# Antibody Fv variants against a YgiT-type zinc finger protein

The target was a YgiT-type zinc finger protein from Paenibacillaceae.

Target sequence: MAVMKVRCARCGENVVLQVKQYIVNNAIAWSEAYSCVNCGNEVVSDDWGDQTPNEVRKAILEQEGEWELVILKHGENKSRFLRKLRDALSLTLQKVSDLCKKIPGTLIAGTFQEMLLLKIRLALPDEDISINRVK

Starting Fv, numbered sequentially along each chain: VH: QVQLVQSGAEVKKPGASVKVSCKAFGYGANEGVVHWVRQAPGQGLEWVGWIGMHSGKTNYAQKFQGRVTMTRDTSISTAYMELSRLRSDDTAVYYCARPGKYHTGLAIWGQGTMVTVSS VL: DIQMTQSPSSVSASVGDRVTIACRASESIEDDLNWYQQRPGKAPQLLIYAADLLESGVPSRFSGSGSGTDFTLTINSLQPEDFATYYCQQDDKAPLTFGGGTKLEIK

Co-folded model of the target and the binder:
Amino acid sequence: MAVMKVRCARCGENVVLQVKQYIVNNAIAWSEAYSCVNCGNEVVSDDWGDQTPNEVRKAILEQEGEWELVILKHGENKSRFLRKLRDALSLTLQKVSDLCKKIPGTLIAGTFQEMLLLKIRLALPDEDISINRVK
Amino acid sequence: QVQLVQSGAEVKKPGASVKVSCKAFGYGANEGVVHWVRQAPGQGLEWVGWIGMHSGKTNYAQKFQGRVTMTRDTSISTAYMELSRLRSDDTAVYYCARPGKYHTGLAIWGQGTMVTVSS
Amino acid sequence: DIQMTQSPSSVSASVGDRVTIACRASESIEDDLNWYQQRPGKAPQLLIYAADLLESGVPSRFSGSGSGTDFTLTINSLQPEDFATYYCQQDDKAPLTFGGGTKLEIK
Repeated sequence: MAVMKVRCARCGENVVLQVKQYIVNNAIAWSEAYSCVNCGNEVVSDDWGDQTPNEVRKAILEQEGEWELVILKHGENKSRFLRKLRDALSLTLQKVSDLCKKIPGTLIAGTFQEMLLLKIRLALPDEDISINRVK
Repeated sequence: QVQLVQSGAEVKKPGASVKVSCKAFGYGANEGVVHWVRQAPGQGLEWVGWIGMHSGKTNYAQKFQGRVTMTRDTSISTAYMELSRLRSDDTAVYYCARPGKYHTGLAIWGQGTMVTVSS
Repeated sequence: DIQMTQSPSSVSASVGDRVTIACRASESIEDDLNWYQQRPGKAPQLLIYAADLLESGVPSRFSGSGSGTDFTLTINSLQPEDFATYYCQQDDKAPLTFGGGTKLEIK
């Protein structure tokens, strides 16, 4: 969970907005919440869509770190793996094929929840895939 | 995302009042606070105050207490600043501005409204 | 009220130069310091918020630093469009207050 300084929507005083990503229905969602000590306003909001707002994602990366998805083997059926990767990343087969050349190694990096969702979608054996913090 | 459009230039005599409007367009137009900042010709920026669009609560710089009134009409997503008992040194461009969604810096500014106070 | 003191009041520089502008608060404002650019005849534009965070769409040659009472805006490799007036502003507590401005002129 990361924090951001924003203005209370009710009274305009500074508040600390709490933000986090999570996974619901096979997609990235995010939550936003604060309690204003000045006027008592309490805000809780959850939203989802194609992408987490850039400022929220940046705060999460800065405060929780960047995470890498490391793959040792793509499994026995390479064609199935490439299709899963294409569908998960919404990329062309050529771009996915280029990413596959990084295996064994770091496939991609991002927030922990982004890496976790991709790991779930790829469904590789646990010994062949891991999520590690970059630092 | 949010755009702020202000009312047109005003010419006033000393002792009169002026009311400047600031209409917001876009997502979140009735949320948050609207700030008012002025700038006399050739001078720096001076904060006048803010109004909460939802609550109508105001906070004025002490220099303007008793002369400024900020209001809003949420049905048309518009904030107003009225300055009374005008003097020549109130001649300035008056800006409305709003913070960004995820920070407190004033990311969104109206185009400014020139108010000229002269005899 | 928190007074914001900006220096220098003006600076002449050439395209490609590195320029620094200082801002001092009369009491600690933590990192609640914003920087704005204002071109002649235009509304101010936010460059930096929270002392060192770059607003979306602002070129990476702009950077901010500092905390507490002493803050700096740095422009690396000055471009023709950077000749403008720059303001710091605290938003720690009302009344919000601006520095007196720094006019950056072409040499």

All structures and binding outcomes described here were computed, not measured.

## 1. Heavy-chain His54Asp and Ser55Tyr

In CDR-H2, His54 grazed target Ala9, while Ser55 lay against target Arg10 and hydrogen-bonded to its backbone. With both swapped, predicted affinity increased greatly, and this candidate became the current lead. Asp54 lightly touched Ala9 and Arg10, and Tyr55 rested on Arg10 without the hydrogen bond. A nearby negative charge and a broader surface could each suit arginine, but their effects were not separated.

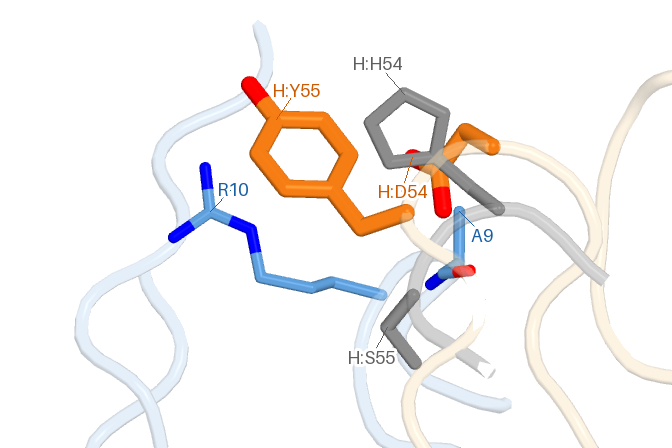
Heavy-chain His54Asp and Ser55Tyr beside target Ala9 and Arg10, with old side chains gray, new ones orange and target residues blue. Only one of the repeated predictions is pictured each time, with dashes for its possible hydrogen bonds; a bond that most other predictions lack is treated as absent in the text.

## 2. Heavy-chain Gly52Gln and Asp54Leu

Both original CDR-H2 residues skimmed target loop residues Ala9 and Arg10. Computed binding went down sharply. Gln52 met target Cys11 and hydrogen-bonded to its backbone, while Leu54 made no lasting contact. Heavy-chain Trp50 lost its own bond to that backbone and its contact with target Glu13, and heavy-chain Lys57 left Cys11. Glutamine may have displaced its neighbors, although removing the aspartate could also have mattered.

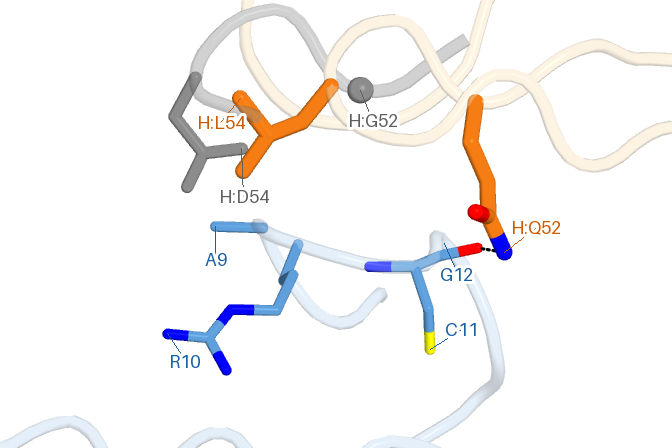
Heavy-chain Gly52Gln and Asp54Leu with target Ala9 through Gly12.

## 3. Light-chain Asp91Tyr

Asp91 in CDR-L3 formed backbone hydrogen bonds with target Arg7 and Asn14. The swap was computed to be unfavorable. Tyr91 leaned on Arg7 and kept that bond but lost the one to Asn14, and heavy-chain Trp50 lost its Cys11 bond and Glu13 contact. These losses apparently outweighed a new salt bridge between heavy-chain Lys101 and target Glu32.

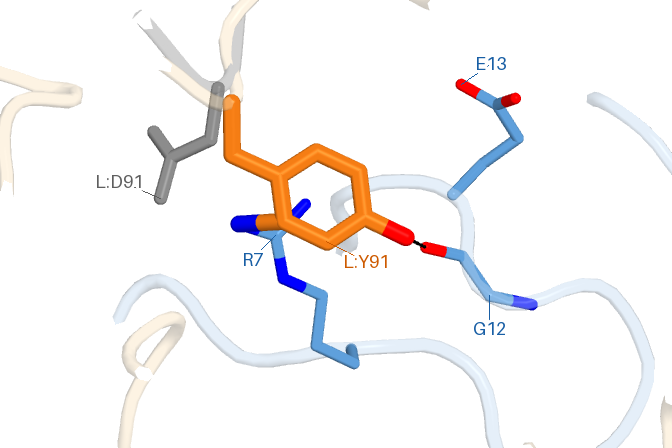
Light-chain Asp91Tyr with target Arg7, Gly12 and Glu13.

## 4. Light-chain Leu53His

Leu53 in CDR-L2 had no consistent contact with the target. Predicted binding was improved, and the swap joined the current lead. His53 just reached Glu62 on a target helix. A polar side chain plausibly suited this acidic neighbor better than leucine did, though the contact was faint.

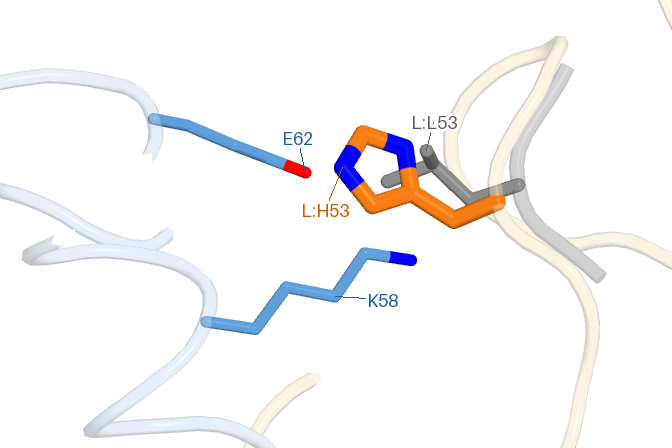
Light-chain Leu53His with target Lys58 and Glu62.

## 5. Heavy-chain Thr104Gln

Thr104 in CDR-H3 lay along target strand residues Lys5, Val6 and Arg7. Predicted binding was essentially unchanged, so threonine stayed. Gln104 traded Arg7 for a hydrogen bond to target Asn14. Heavy-chain Asp54 also settled against target Arg10, while light-chain Asp32 lost its packing against Lys5. Gains and losses may have canceled.

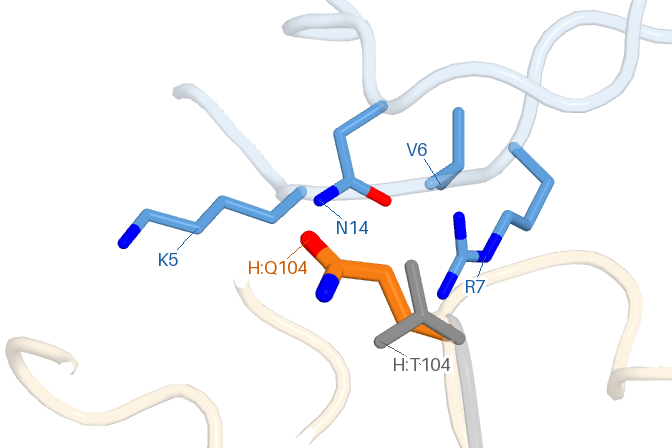
Heavy-chain Thr104Gln with target Lys5, Val6, Arg7 and Asn14.

## 6. Heavy-chain Gly52Thr

In the current lead, Gly52 only brushed target Arg10. Predicted affinity increased, and the swap was carried forward. Thr52 fitted against target Ala9, Arg10 and Cys11 and hydrogen-bonded to the Arg10 backbone. Nearby, heavy-chain Val33 shifted from target Gly12 to Arg7, and heavy-chain Lys57 left Arg10. A compact polar side chain probably filled space that glycine had left empty.

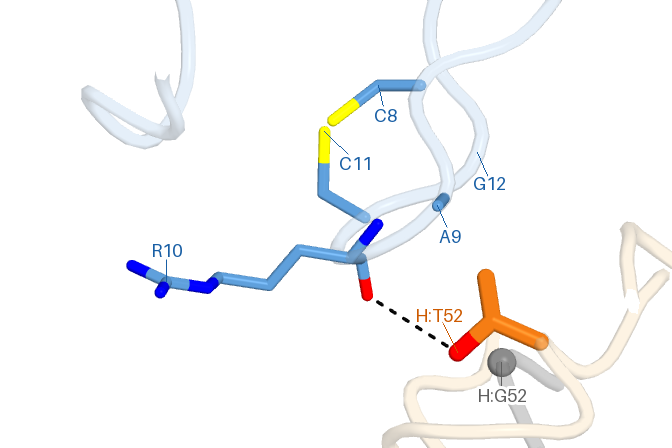
Heavy-chain Gly52Thr with target Cys8 through Gly12.

## 7. Light-chain Leu96Phe

Leu96 in CDR-L3 made marginal contact with target Arg7. By the model, this candidate was far less likely to bind. Phe96 pressed against Arg7, while heavy-chain Trp50 lost Arg7 and Glu13 and touched Cys11 without its former hydrogen bond. The added ring seemed to compete with the tryptophan for room.

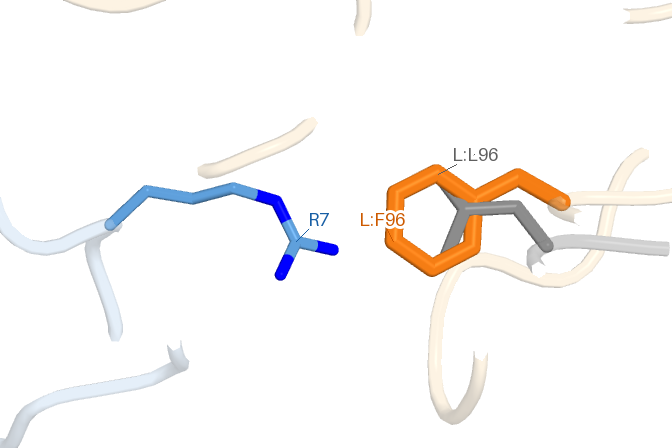
Light-chain Leu96Phe with target Arg7.

## 8. Heavy-chain Thr104Tyr

Thr104 now rested on target Val6 and Arg7. Predicted binding was strongly reduced by the swap. Tyr104 also reached target Lys5 and hydrogen-bonded to Asn14, but heavy-chain Val33 lost Arg7, and Trp50 lost its Cys11 bond and Glu13 contact. Since flexible glutamine had been tolerated, the rigid bulk of the ring was the likely problem.

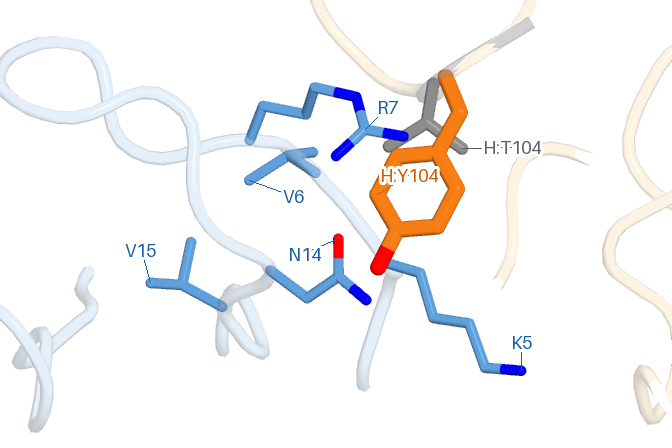
Heavy-chain Thr104Tyr with target Lys5 through Arg7, Asn14 and Val15.

## 9. Heavy-chain Trp50Asn and light-chain Asp31Ile

Trp50 in CDR-H2 covered target Arg7, Gly12 and Glu13 and bonded to the Cys11 backbone, while Asp31 in CDR-L1 grazed target Lys5. Predicted affinity decreased. Neither replacement held a steady contact, light-chain Glu30 lost its salt bridge to Lys5, and light-chain Asp91 lost its bond to Arg7. Removal of the broad indole ring was a plausible cause, but neither swap was tested alone.

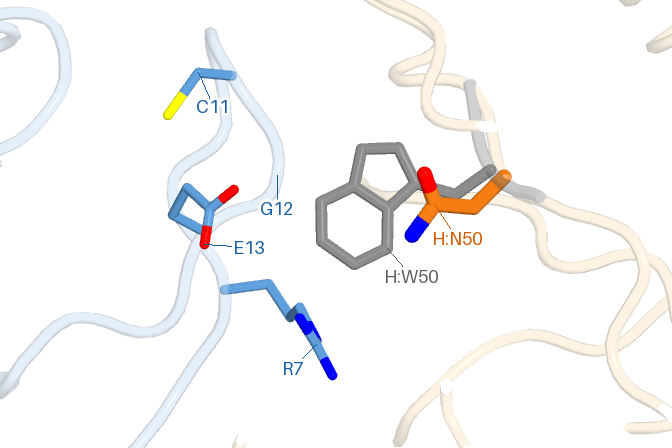
Heavy-chain Trp50Asn with target Arg7, Cys11, Gly12 and Glu13.

## 10. Heavy-chain Thr52Tyr

Thr52 contacted target Ala9 through Cys11 and bonded to the Arg10 backbone. The swap was computed to be highly unfavorable. Tyr52 bonded to the Ala9 backbone instead and no longer met Cys11. Heavy-chain Val33 lost target Arg7, and light-chain Asp92 lost its bond to target Asn14. As with glutamine, the side chain may have been too long for this space.

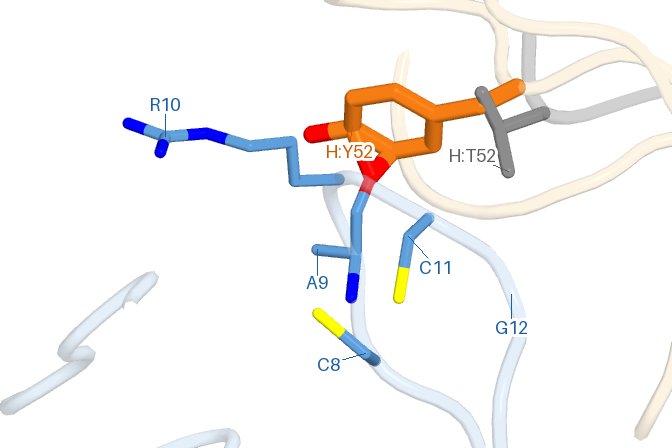
Heavy-chain Thr52Tyr with target Cys8 through Gly12.

## 11. Heavy-chain His103Ala

His103 in CDR-H3 lightly touched target Lys5 and Val6. Computed binding went down. Ala103 skimmed target Arg7, and heavy-chain Lys101 gained a salt bridge to target Glu32. These contacts did not explain the decline; histidine may have helped shape CDR-H3.

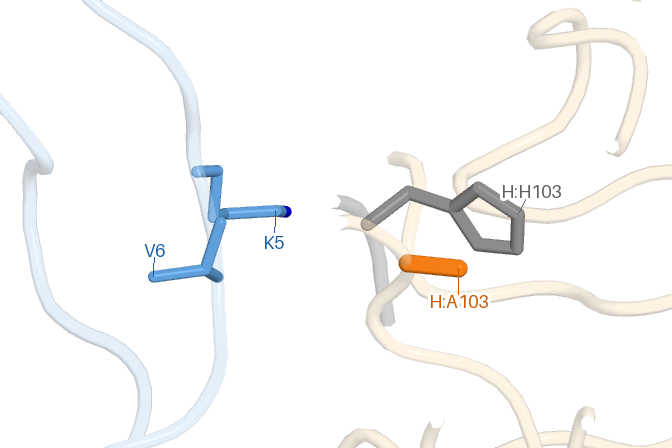
Heavy-chain His103Ala with target Lys5 and Val6.

## 12. Light-chain His53Arg

In the current lead, His53 hydrogen-bonded to target Glu62. Predicted affinity stayed about level, and histidine was retained. Arg53 formed a salt bridge with Glu62, suggesting that either polar partner could serve this glutamate.

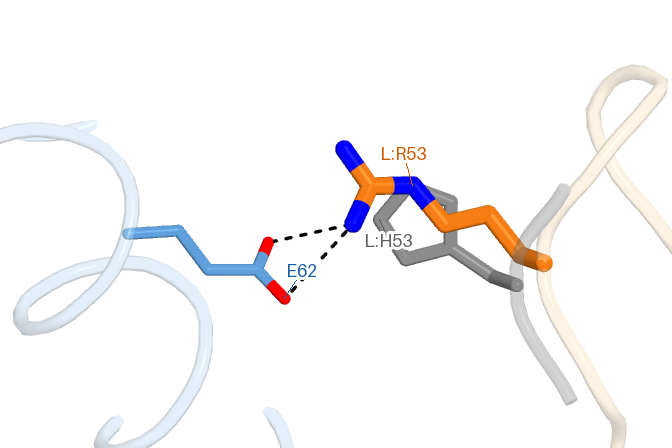
Light-chain His53Arg with target Glu62.

## 13. Light-chain Glu30Asp

Glu30 in CDR-L1 formed a salt bridge with target Lys5. Computed binding hardly moved, and the swap was not kept. The shorter Asp30 had no stable contact, and light-chain His53 lost its bond to target Glu62. Neither interaction appeared essential, in the case of Lys5 perhaps because light-chain Asp32 still paired with it.

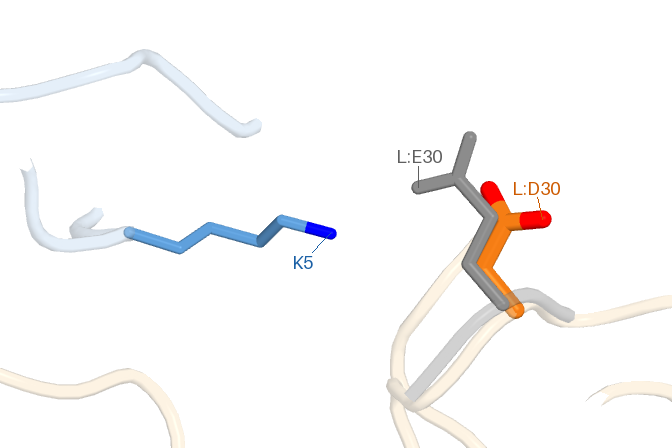
Light-chain Glu30Asp with target Lys5.

## 14. Light-chain Asp32Phe

Asp32 in CDR-L1 lay against target Lys5 and formed a salt bridge with it. Predicted binding was about the same, leaving the current lead in place. Phe32 contacted Lys5 and target Asn14, so added surface contact may have offset the lost charge pair.

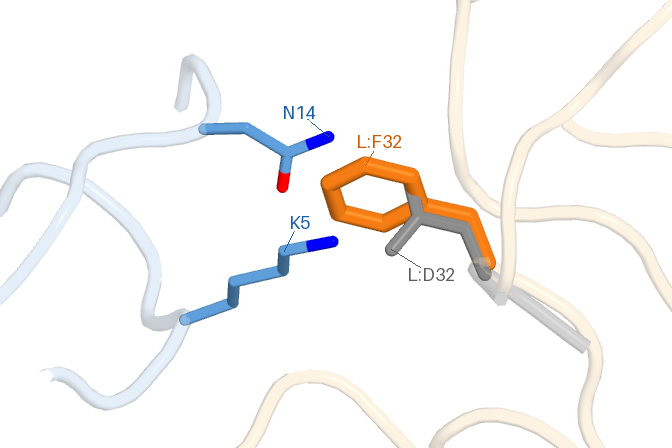
Light-chain Asp32Phe with target Lys5 and Asn14.

## 15. Heavy-chain Tyr55Ser and His103Leu

Tyr55 rested on target Arg10, and His103 brushed target Lys5 and Val6. Predicted affinity decreased steeply. Ser55 touched Arg10 and regained the starting design's backbone bond, while Leu103 kept histidine's faint contacts. Less surface against Arg10, loss of the histidine, or both could have been responsible.

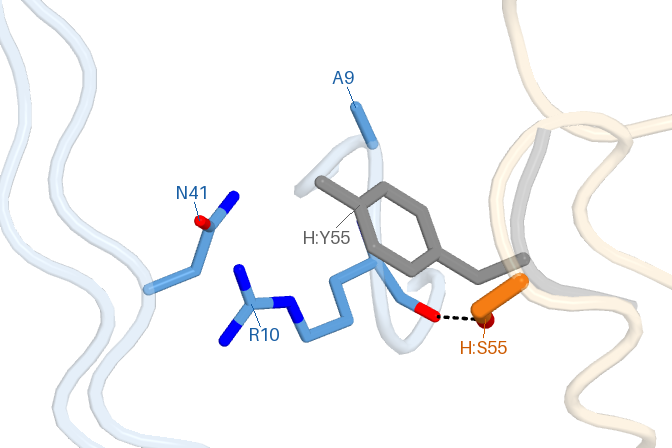
Heavy-chain Tyr55Ser with target Ala9, Arg10 and Asn41.

## 16. Heavy-chain Lys57Tyr and light-chain Asp92Tyr

Lys57 in CDR-H2 touched target Cys11, and Asp92 in CDR-L3 made a backbone hydrogen bond with target Asn14. By the model, this candidate was about as likely to bind as the current lead, and it was set aside. The tyrosines preserved both interactions, which probably depended little on side-chain identity.

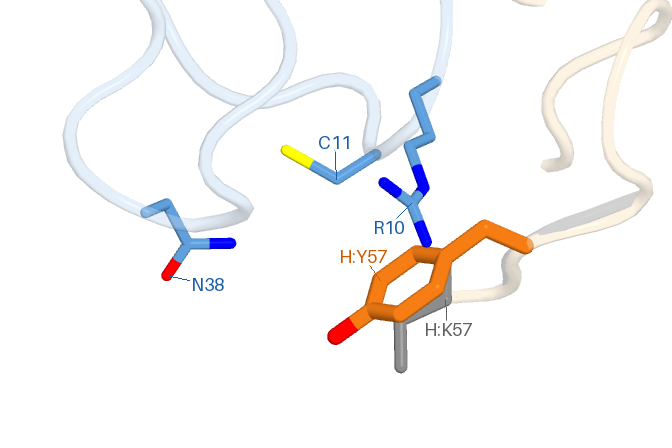
Heavy-chain Lys57Tyr with target Arg10, Cys11 and Asn38.

## 17. Heavy-chain Tyr55Val

Tyr55 lay against target Arg10. Predicted binding was effectively unchanged, and tyrosine stayed. Val55 maintained the contact, suggesting that nonpolar surface sufficed without an aromatic ring.

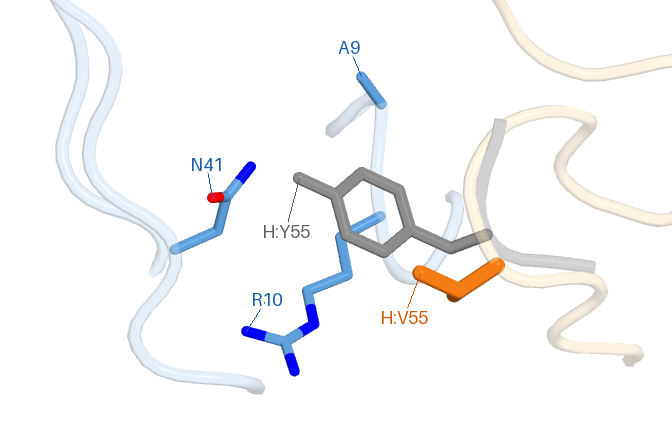
Heavy-chain Tyr55Val with target Ala9, Arg10 and Asn41.

## Final design and predicted preferences

Candidate 6 was the best overall, carrying heavy-chain Gly52Thr, His54Asp and Ser55Tyr with light-chain Leu53His. Its predicted binding was greatly improved over the start, and its interface was modelled with confidence.

Final sequence: VH: QVQLVQSGAEVKKPGASVKVSCKAFGYGANEGVVHWVRQAPGQGLEWVGWITMDYGKTNYAQKFQGRVTMTRDTSISTAYMELSRLRSDDTAVYYCARPGKYHTGLAIWGQGTMVTVSS VL: DIQMTQSPSSVSASVGDRVTIACRASESIEDDLNWYQQRPGKAPQLLIYAADHLESGVPSRFSGSGSGTDFTLTINSLQPEDFATYYCQQDDKAPLTFGGGTKLEIK

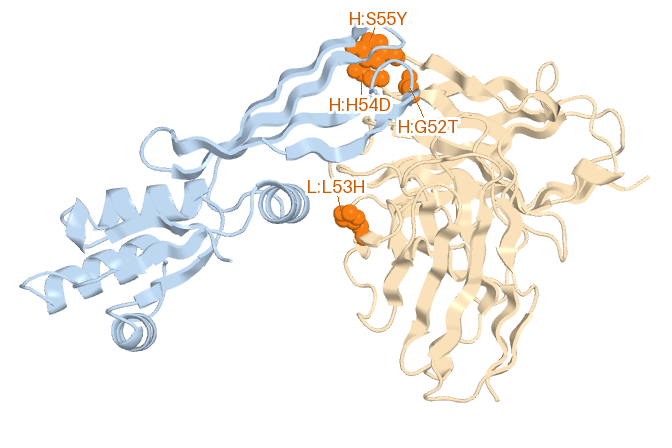
The final complex, with the target pale blue, the binder pale orange and side chains that differ from the start as orange spheres.

The predictions favored a close fit between CDR-H2 and target Arg7 through Glu13. On the heavy chain, this meant tryptophan at 50, compact threonine at 52, and tyrosine or valine at 55, alongside Asp54, whose separate contribution remained unknown. In CDR-H3, they favored histidine at 103 and threonine or glutamine at 104. Heavy-chain Tyr102, never varied, nestled among target Met4, Leu17, Pro53, Glu55 and Val56 and hydrogen-bonded to Glu32.

On the light chain, the predictions favored histidine or arginine at 53, facing target Glu62, and retention of Asp91 and Leu96. Either salt bridge to target Lys5 could be given up individually. The swaps to avoid included large aromatics at heavy-chain 52 and 104 or light-chain 91 and 96, where each ring touched the target but cost contacts elsewhere, most often those of heavy-chain Trp50.